# Mutating a nanobody against a Sphingomonas DUF2188 protein

The surface this nanobody covers is a patch of beta strands and neighbouring loops on a DUF2188 domain-containing protein from Sphingomonas. It presents a tyrosine, a tryptophan and several leucines among charged side chains. Every structure and binding outcome described here is computed, and none is measured.

Target: MADYKLYCLDRNGRIARRHDIVAEDDAAAVAIGRKIDPAVSCELWSGSRKVALLPAGGEPVLVNPPQPKSA

Starting nanobody: QVQLVESGGGLVQPGGSLRLSCAASGFTFEDFRMTWVRQAPGKGPEWIATIIDEESILYADSTKGRFTISRDNAKNTLYLQMTSLKPEDTALYYCARDNAFLSFYAALDYRGPGTQVTVSS

Co-folded model of the target and the binder:
């Protein structure tokens, strides 16, 4: 299990709500996060990593997922 | 109304340290993601670090381990502690308010005029 932070923003970019999420992995955390308030745009983080953007009414956009080019 | 004012730049020798400050006013500072960017002469802007709070911080690879971003929400101030400075760190450093939901990536809606950091012998 890993700890995630969800920061939900108003139209001016102000963080209006902050949520804590505990999930097995990034995909699980995204699934939980998009259900919290799908009408509000949110940003999902795990510590020093920006995981995903959850646009209001749109599909999640993964931000810099683990990259194969490091291999 | 929104204002960001940087300070703390200057001339420093290679291997030296500086602490930059960014005084913010005109908005609820603690509610915004804040970012440091630098721009060397003749180059495009280079993202350095972004902070939401002490648990959500991201650094660029070029400065990781040498630079530390922090904020003091009670003082409406953003900081960048720089150590092990190199000549290639010479640039105008500015803080910016980040509004990621203007795009699917980082979007800087307000920035300060910047503070010059010059690293040379």
């Amino acid at each position: 299990m890993a700890d995630y932070k969800l920061y939900c923003l108003d139209r001016n970019g102000r963080i209006a709500r902050r949520h804590d999420i505990v999930a097995e992995d990034d995909a699980a955390a995204v699934a939980i996060g998009r259900k919290i308030d799908p009408a509000v745009s949110c940003e999902l983080w795990s510590g020093s990593r920006k995981v995903a953007l959850l646009p209001a009414g749109g599909e999640p956009v993964l931000v810099n997922p683990p990259q194969p080019k490091s291999a | 109304q929104v204002q960001l004012v940087e300070s703390g730049g200057g001339l420093v020798q290679p291997g030296g340290s500086l602490r930059l400050s960014c005084a913010a006013s005109g908005f609820t500072f603690e509610d915004f993601r804040m970012t440091w960017v630098r721009q060397a002469p003749g180059k495009g802007p280079e993202w350095i670090a972004t902070i939401i709070d002490e648990e959500s911080i991201l650094y660029a690879d070029s400065t990781k381990g040498r630079f530390t971003i922090s904020r003091d929400n009670a003082k409406n101030t953003l900081y960048l502690q720089m150590t092990s400075l190199k000549p290639e760190d010479t640039a105008l450093y500015y803080c910016a308010r980040d509004n990621a939901f203007l795009s699917f990536y980082a979007a800087l809606d307000y920035r300060g005029p910047g503070t010059q950091v010059t690293v040379s012998s």

Numbering is sequential along each chain and follows no antibody scheme. Target residues are always marked as such, and all others belong to the nanobody. Of its three binding loops, CDR1 lies along target G13, R14 and I15, CDR2 covers target Y7 and W45, and CDR3 reaches toward target C42 and L53. Each mutant is built on the template, the best design so far.

1. What does E30→Y/F32→T/E55→D do across CDR1 and CDR2? Prediction: binding is weaker. In the template, the E30 backbone hydrogen-bonds to target R18, F32 rests against target G13 and R14, and E55 forms a salt bridge with target K5. The mutant cannot be placed reliably, and no single mutation can take the blame.

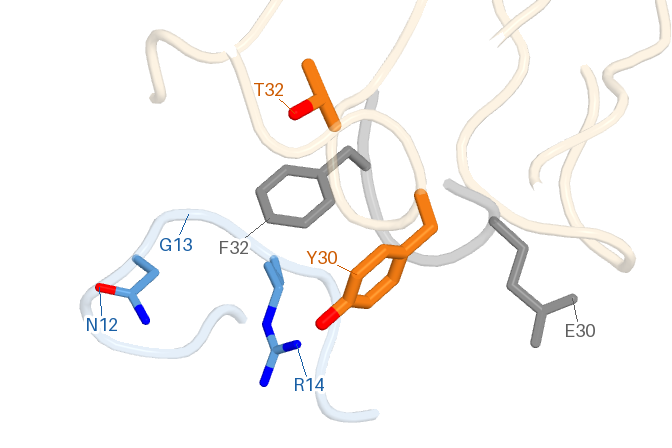
F32→T and E30→Y near target N12, G13 and R14, with old side chains in gray, new ones in orange and target residues in blue. Throughout, dashed lines are the polar contacts of just the one model drawn; the text follows the consensus of the predictions, so the two can differ.

2. How does S56→G in CDR2 fare? Prediction: the modelled interaction gets weaker. Serine hydrogen-bonds to target Y7 and nestles against that ring and target W45. Glycine has no side chain and loosens the backbone, either of which might explain why the mutant's position is uncertain.

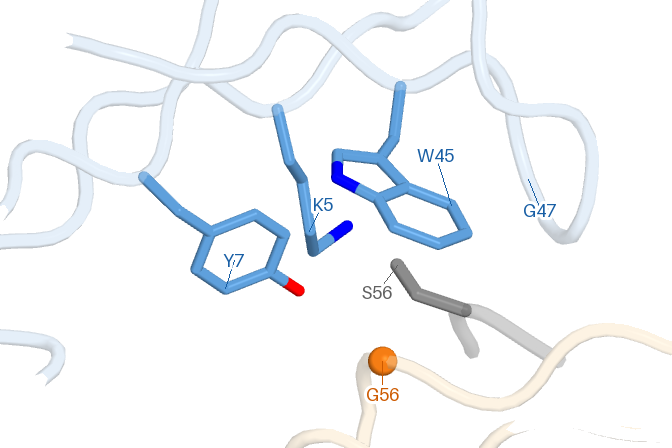
S56→G beside target K5, Y7, W45 and G47.

3. What follows from R33→N in CDR1? Prediction: weaker binding. Arginine makes a salt bridge with target E43, despite the like charge of nearby target K50. Asparagine is shorter and neutral, so it probably gives up that pairing with little in return, though there is no dependable structure to check.

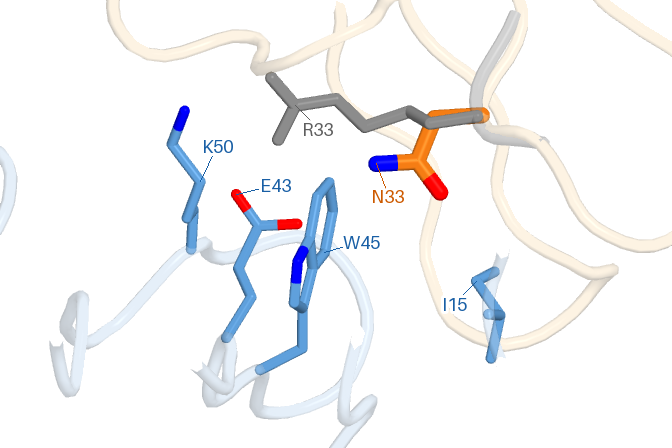
R33→N laid onto the earlier design's pose, with target I15, E43, W45 and K50.

4. Does I52→V in CDR2 make a difference? Prediction: binding is stronger, and this mutant becomes the template. Valine keeps isoleucine's contacts with target Y7 and W45, while new ones appear between R33 and target L9, D53 and target Y7, and E55 and target K5. Having one carbon fewer may let the surrounding residues settle closer.

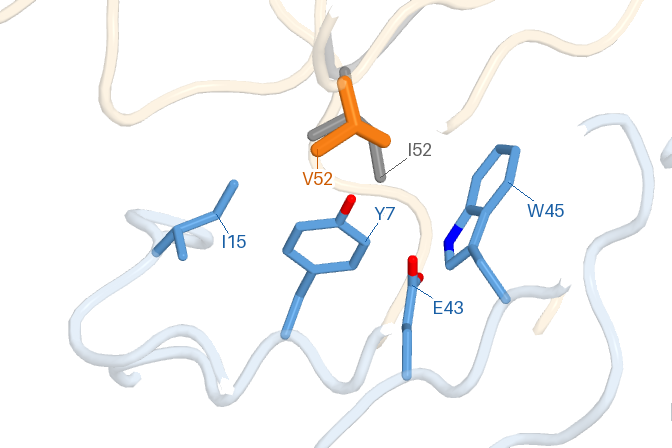
I52→V among target Y7, I15, E43 and W45.

5. What about A106→S in CDR3? Prediction: binding is about the same, so the template stays. Alanine only grazes P68 and S70 in the target's tail, and serine just brushes target K69. The added hydroxyl seems to find little to do.

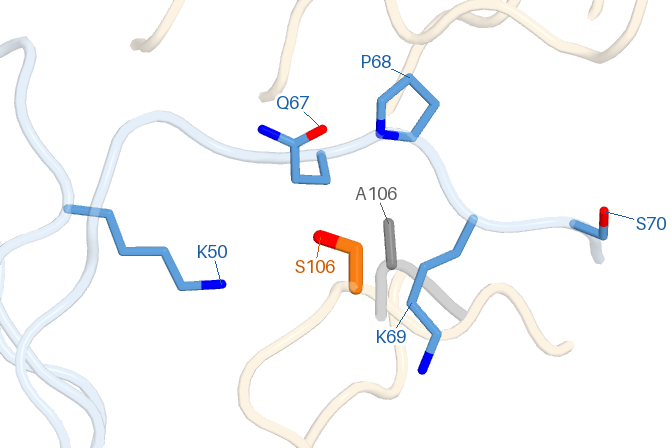
A106→S near target K50 and Q67 through S70.

6. What happens with F32→S in CDR1? Prediction: the modelled interaction gets much weaker. Phenylalanine lies against target G13 and R14, whereas the serine mutant has no trustworthy placement. A glycine leaves the target's backbone open to a flat ring, and serine is probably too small to cover it.

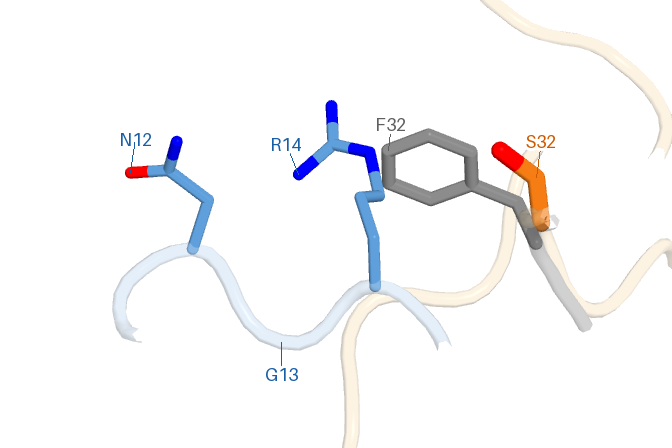
F32→S beside target N12, G13 and R14.

7. How does F32→W/R33→F/L102→F compare? Prediction: stronger binding, and all three mutations enter the template. In CDR1, W32 keeps target G13 and R14 and also reaches target N12. F33 trades arginine's contact with target L9 and salt bridge to target E43 for the nonpolar surfaces of target Y7, I15 and W45. Position 102, in CDR3, makes no lasting contact before or after. D53 stops pressing against target Y7, and F104 leaves target V63. The contacts point to CDR1, but the gain belongs to the mutations as a group.

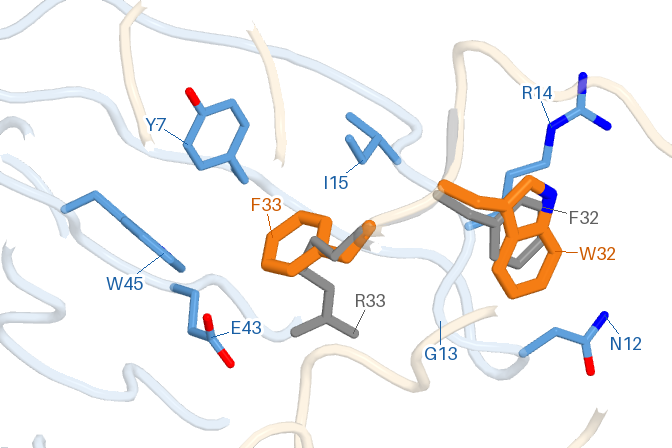
R33→F and F32→W with target Y7, N12 through I15, E43 and W45.

8. What is the effect of S56→N? Prediction: binding is far weaker. Asparagine retains the hydrogen bond to target Y7 and the fit against target Y7 and W45, and even adds a hydrogen bond to the backbone of target G47. These contacts do not explain the loss.

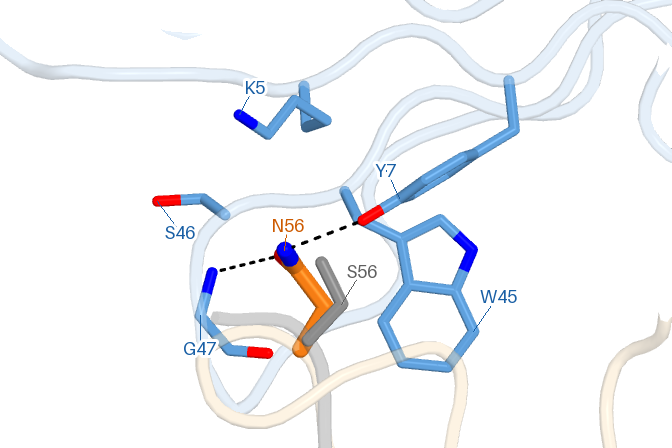
S56→N near target K5, Y7, W45, S46 and G47.

9. Where does D53→F in CDR2 lead? Prediction: a much weaker modelled interaction. Aspartate hydrogen-bonds to target Y7, and the mutant settles into no convincing arrangement. Phenylalanine's side chain cannot make that bond, and its bulk may also crowd the site.

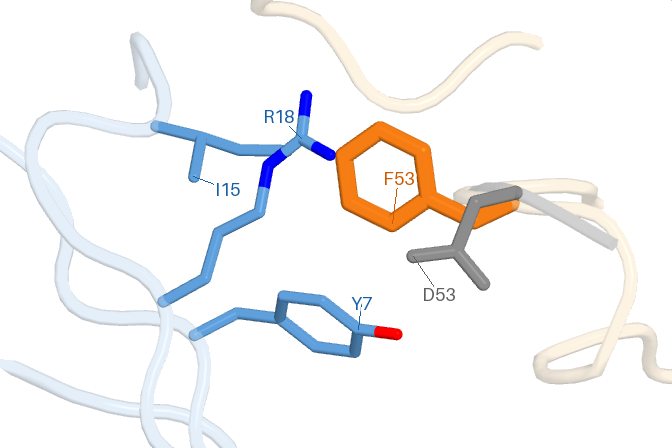
D53→F beside target Y7, I15 and R18.

10. Does S103→G in CDR3 matter? Prediction: binding is essentially unchanged, and serine stays. It only skims target K50, while glycine makes no consistent contact. F101 also loses touch with target L9, at no evident cost.

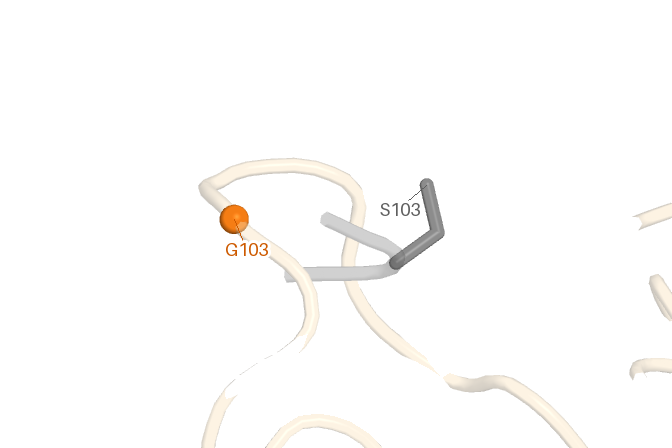
S103→G with the old binder laid onto the new pose and no target residue close enough to draw.

11. What does F33→K do? Prediction: the modelled interaction holds about level, and the template keeps F33. Lysine gives up the ring's contacts with target Y7, I15 and W45 but restores the salt bridge to target E43, again close to positive target K50. This position seems to accept either nonpolar coverage or a charge pair, neither of which asparagine supplies well.

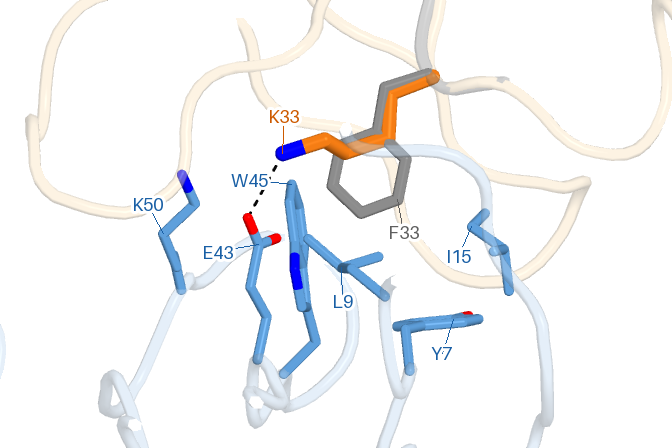
F33→K among target Y7, L9, I15, E43, W45 and K50.

12. How does L58→Y in CDR2 turn out? Prediction: binding weakens sharply. Leucine leans on target W45, and with tyrosine the complex cannot be modelled with confidence. The longer, rigid side chain may not fit where leucine does.

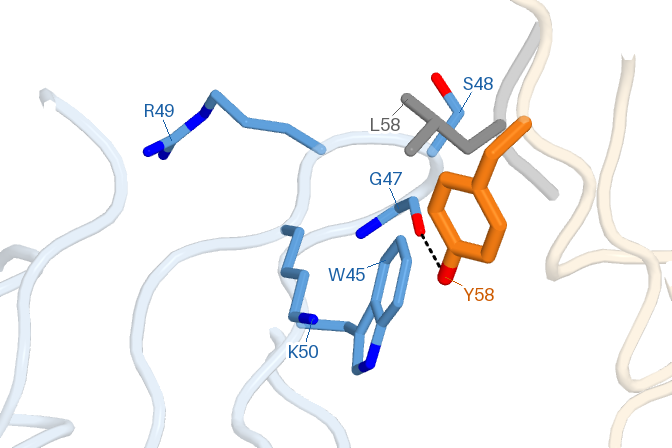
L58→Y near target W45 and G47 through K50.

13. What comes of T28→W in CDR1? Prediction: little change in binding, so threonine stays. Its hydrogen bond to target R14 gives way to tryptophan lying against the same arginine, apparently an even trade.

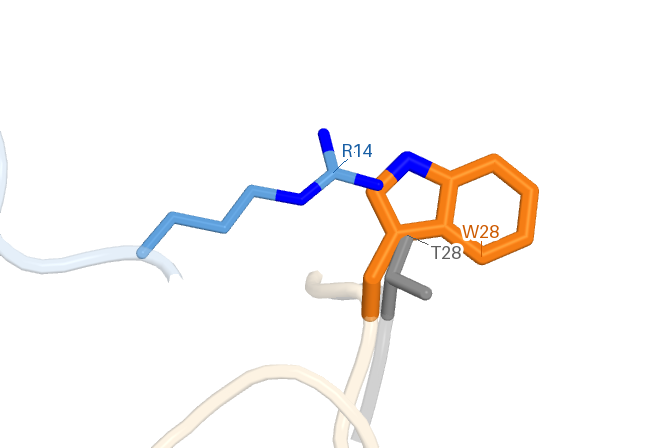
T28→W beside target R14.

14. And T28→E? Prediction: binding remains about the same, and the mutation is not kept. Glutamate replaces the hydrogen bond with close contact and a salt bridge to target R14. If the pair is exposed to water, its attraction may add little.

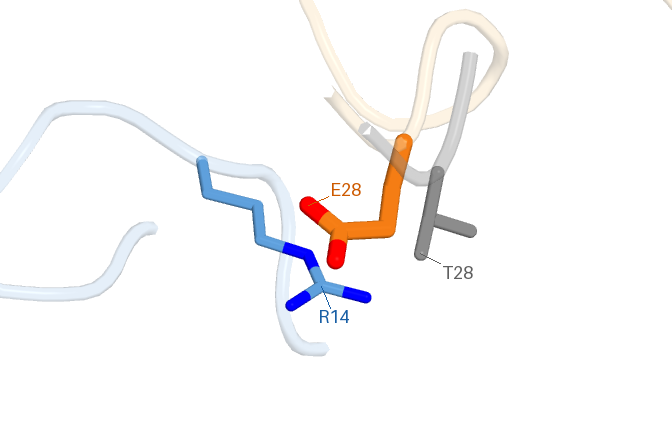
T28→E beside target R14.

15. What does N99→R in CDR3 bring? Prediction: the modelled interaction gets much stronger, making this the template. Asparagine has only glancing contact with target N12 and G13, and arginine touches those and target L9 just as lightly. Nearby, however, the F101 backbone gains a hydrogen bond to target E43. Arginine's own contacts do not explain the gain, so it may act by reshaping the loop.

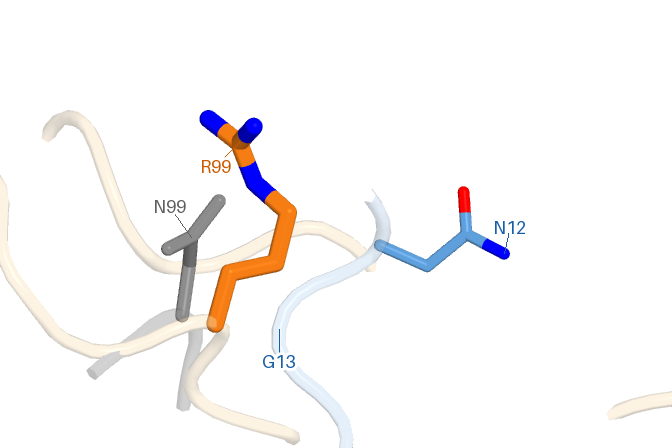
N99→R near target N12 and G13.

16. How does S56→Q/L58→E/D98→S fare? Prediction: binding is much weaker, and the template stands. Q56 keeps serine's contacts and adds target K5, but E58 only brushes target W45 and K50, where leucine sits firmly on the tryptophan. Position 98, in CDR3, grazes target G13 either way. D53 gains packing against target Y7 and F102 against target L53, while E55 loses its salt bridge to target K5 and F101 leaves target L54 and P55. A disturbed CDR2 is a plausible cause, though these mutations are not tested separately.

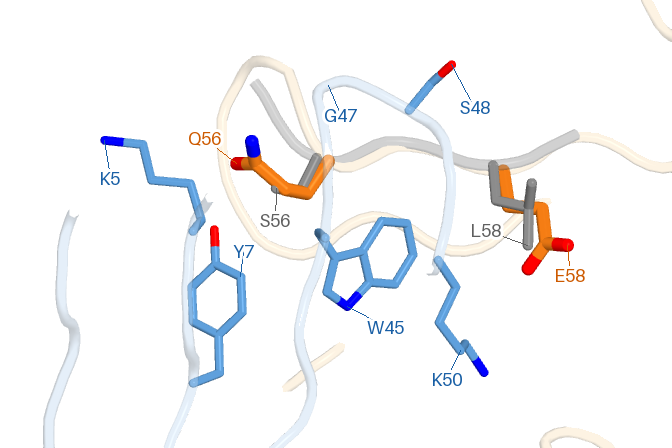
S56→Q and L58→E with target K5, Y7, W45, G47, S48 and K50.

The best design overall is mutant 15, which carries F32→W/R33→F/I52→V/N99→R/L102→F. Its predicted binding is far stronger than that of the starting nanobody, and its interface is modelled with confidence.

Final nanobody: QVQLVESGGGLVQPGGSLRLSCAASGFTFEDWFMTWVRQAPGKGPEWIATIVDEESILYADSTKGRFTISRDNAKNTLYLQMTSLKPEDTALYYCARDRAFFSFYAALDYRGPGTQVTVSS

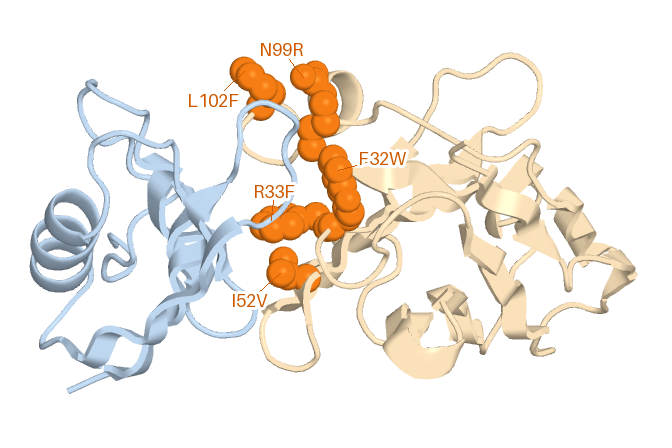
The whole final complex, with the target in pale blue, the binder in pale orange and side chains that differ from the start as orange spheres.

So what does this target want? Around target Y7 and W45, the predictions favor a compact CDR2: valine at 52 and leucine at 58 for nonpolar contact, D53 and S56 for hydrogen bonds, and E55 pairing with target K5. In CDR1 they favor an aromatic ring at 32 over target G13 and R14, with phenylalanine or a long, positive side chain at 33. In CDR3 they favor arginine at 99. D31, which grips target R14 and I15, and F101, which spans target S41 through E43 and L53 through P55, also carry the modelled interface, though neither is mutated.

The predictions argue against serine at 32, asparagine at 33, aromatic rings at 53 or 58, and either shrinking or enlarging S56. The mutations tried at 28, 103 and 106 make little difference, and an extra hydrogen bond or salt bridge does not by itself mean stronger predicted binding.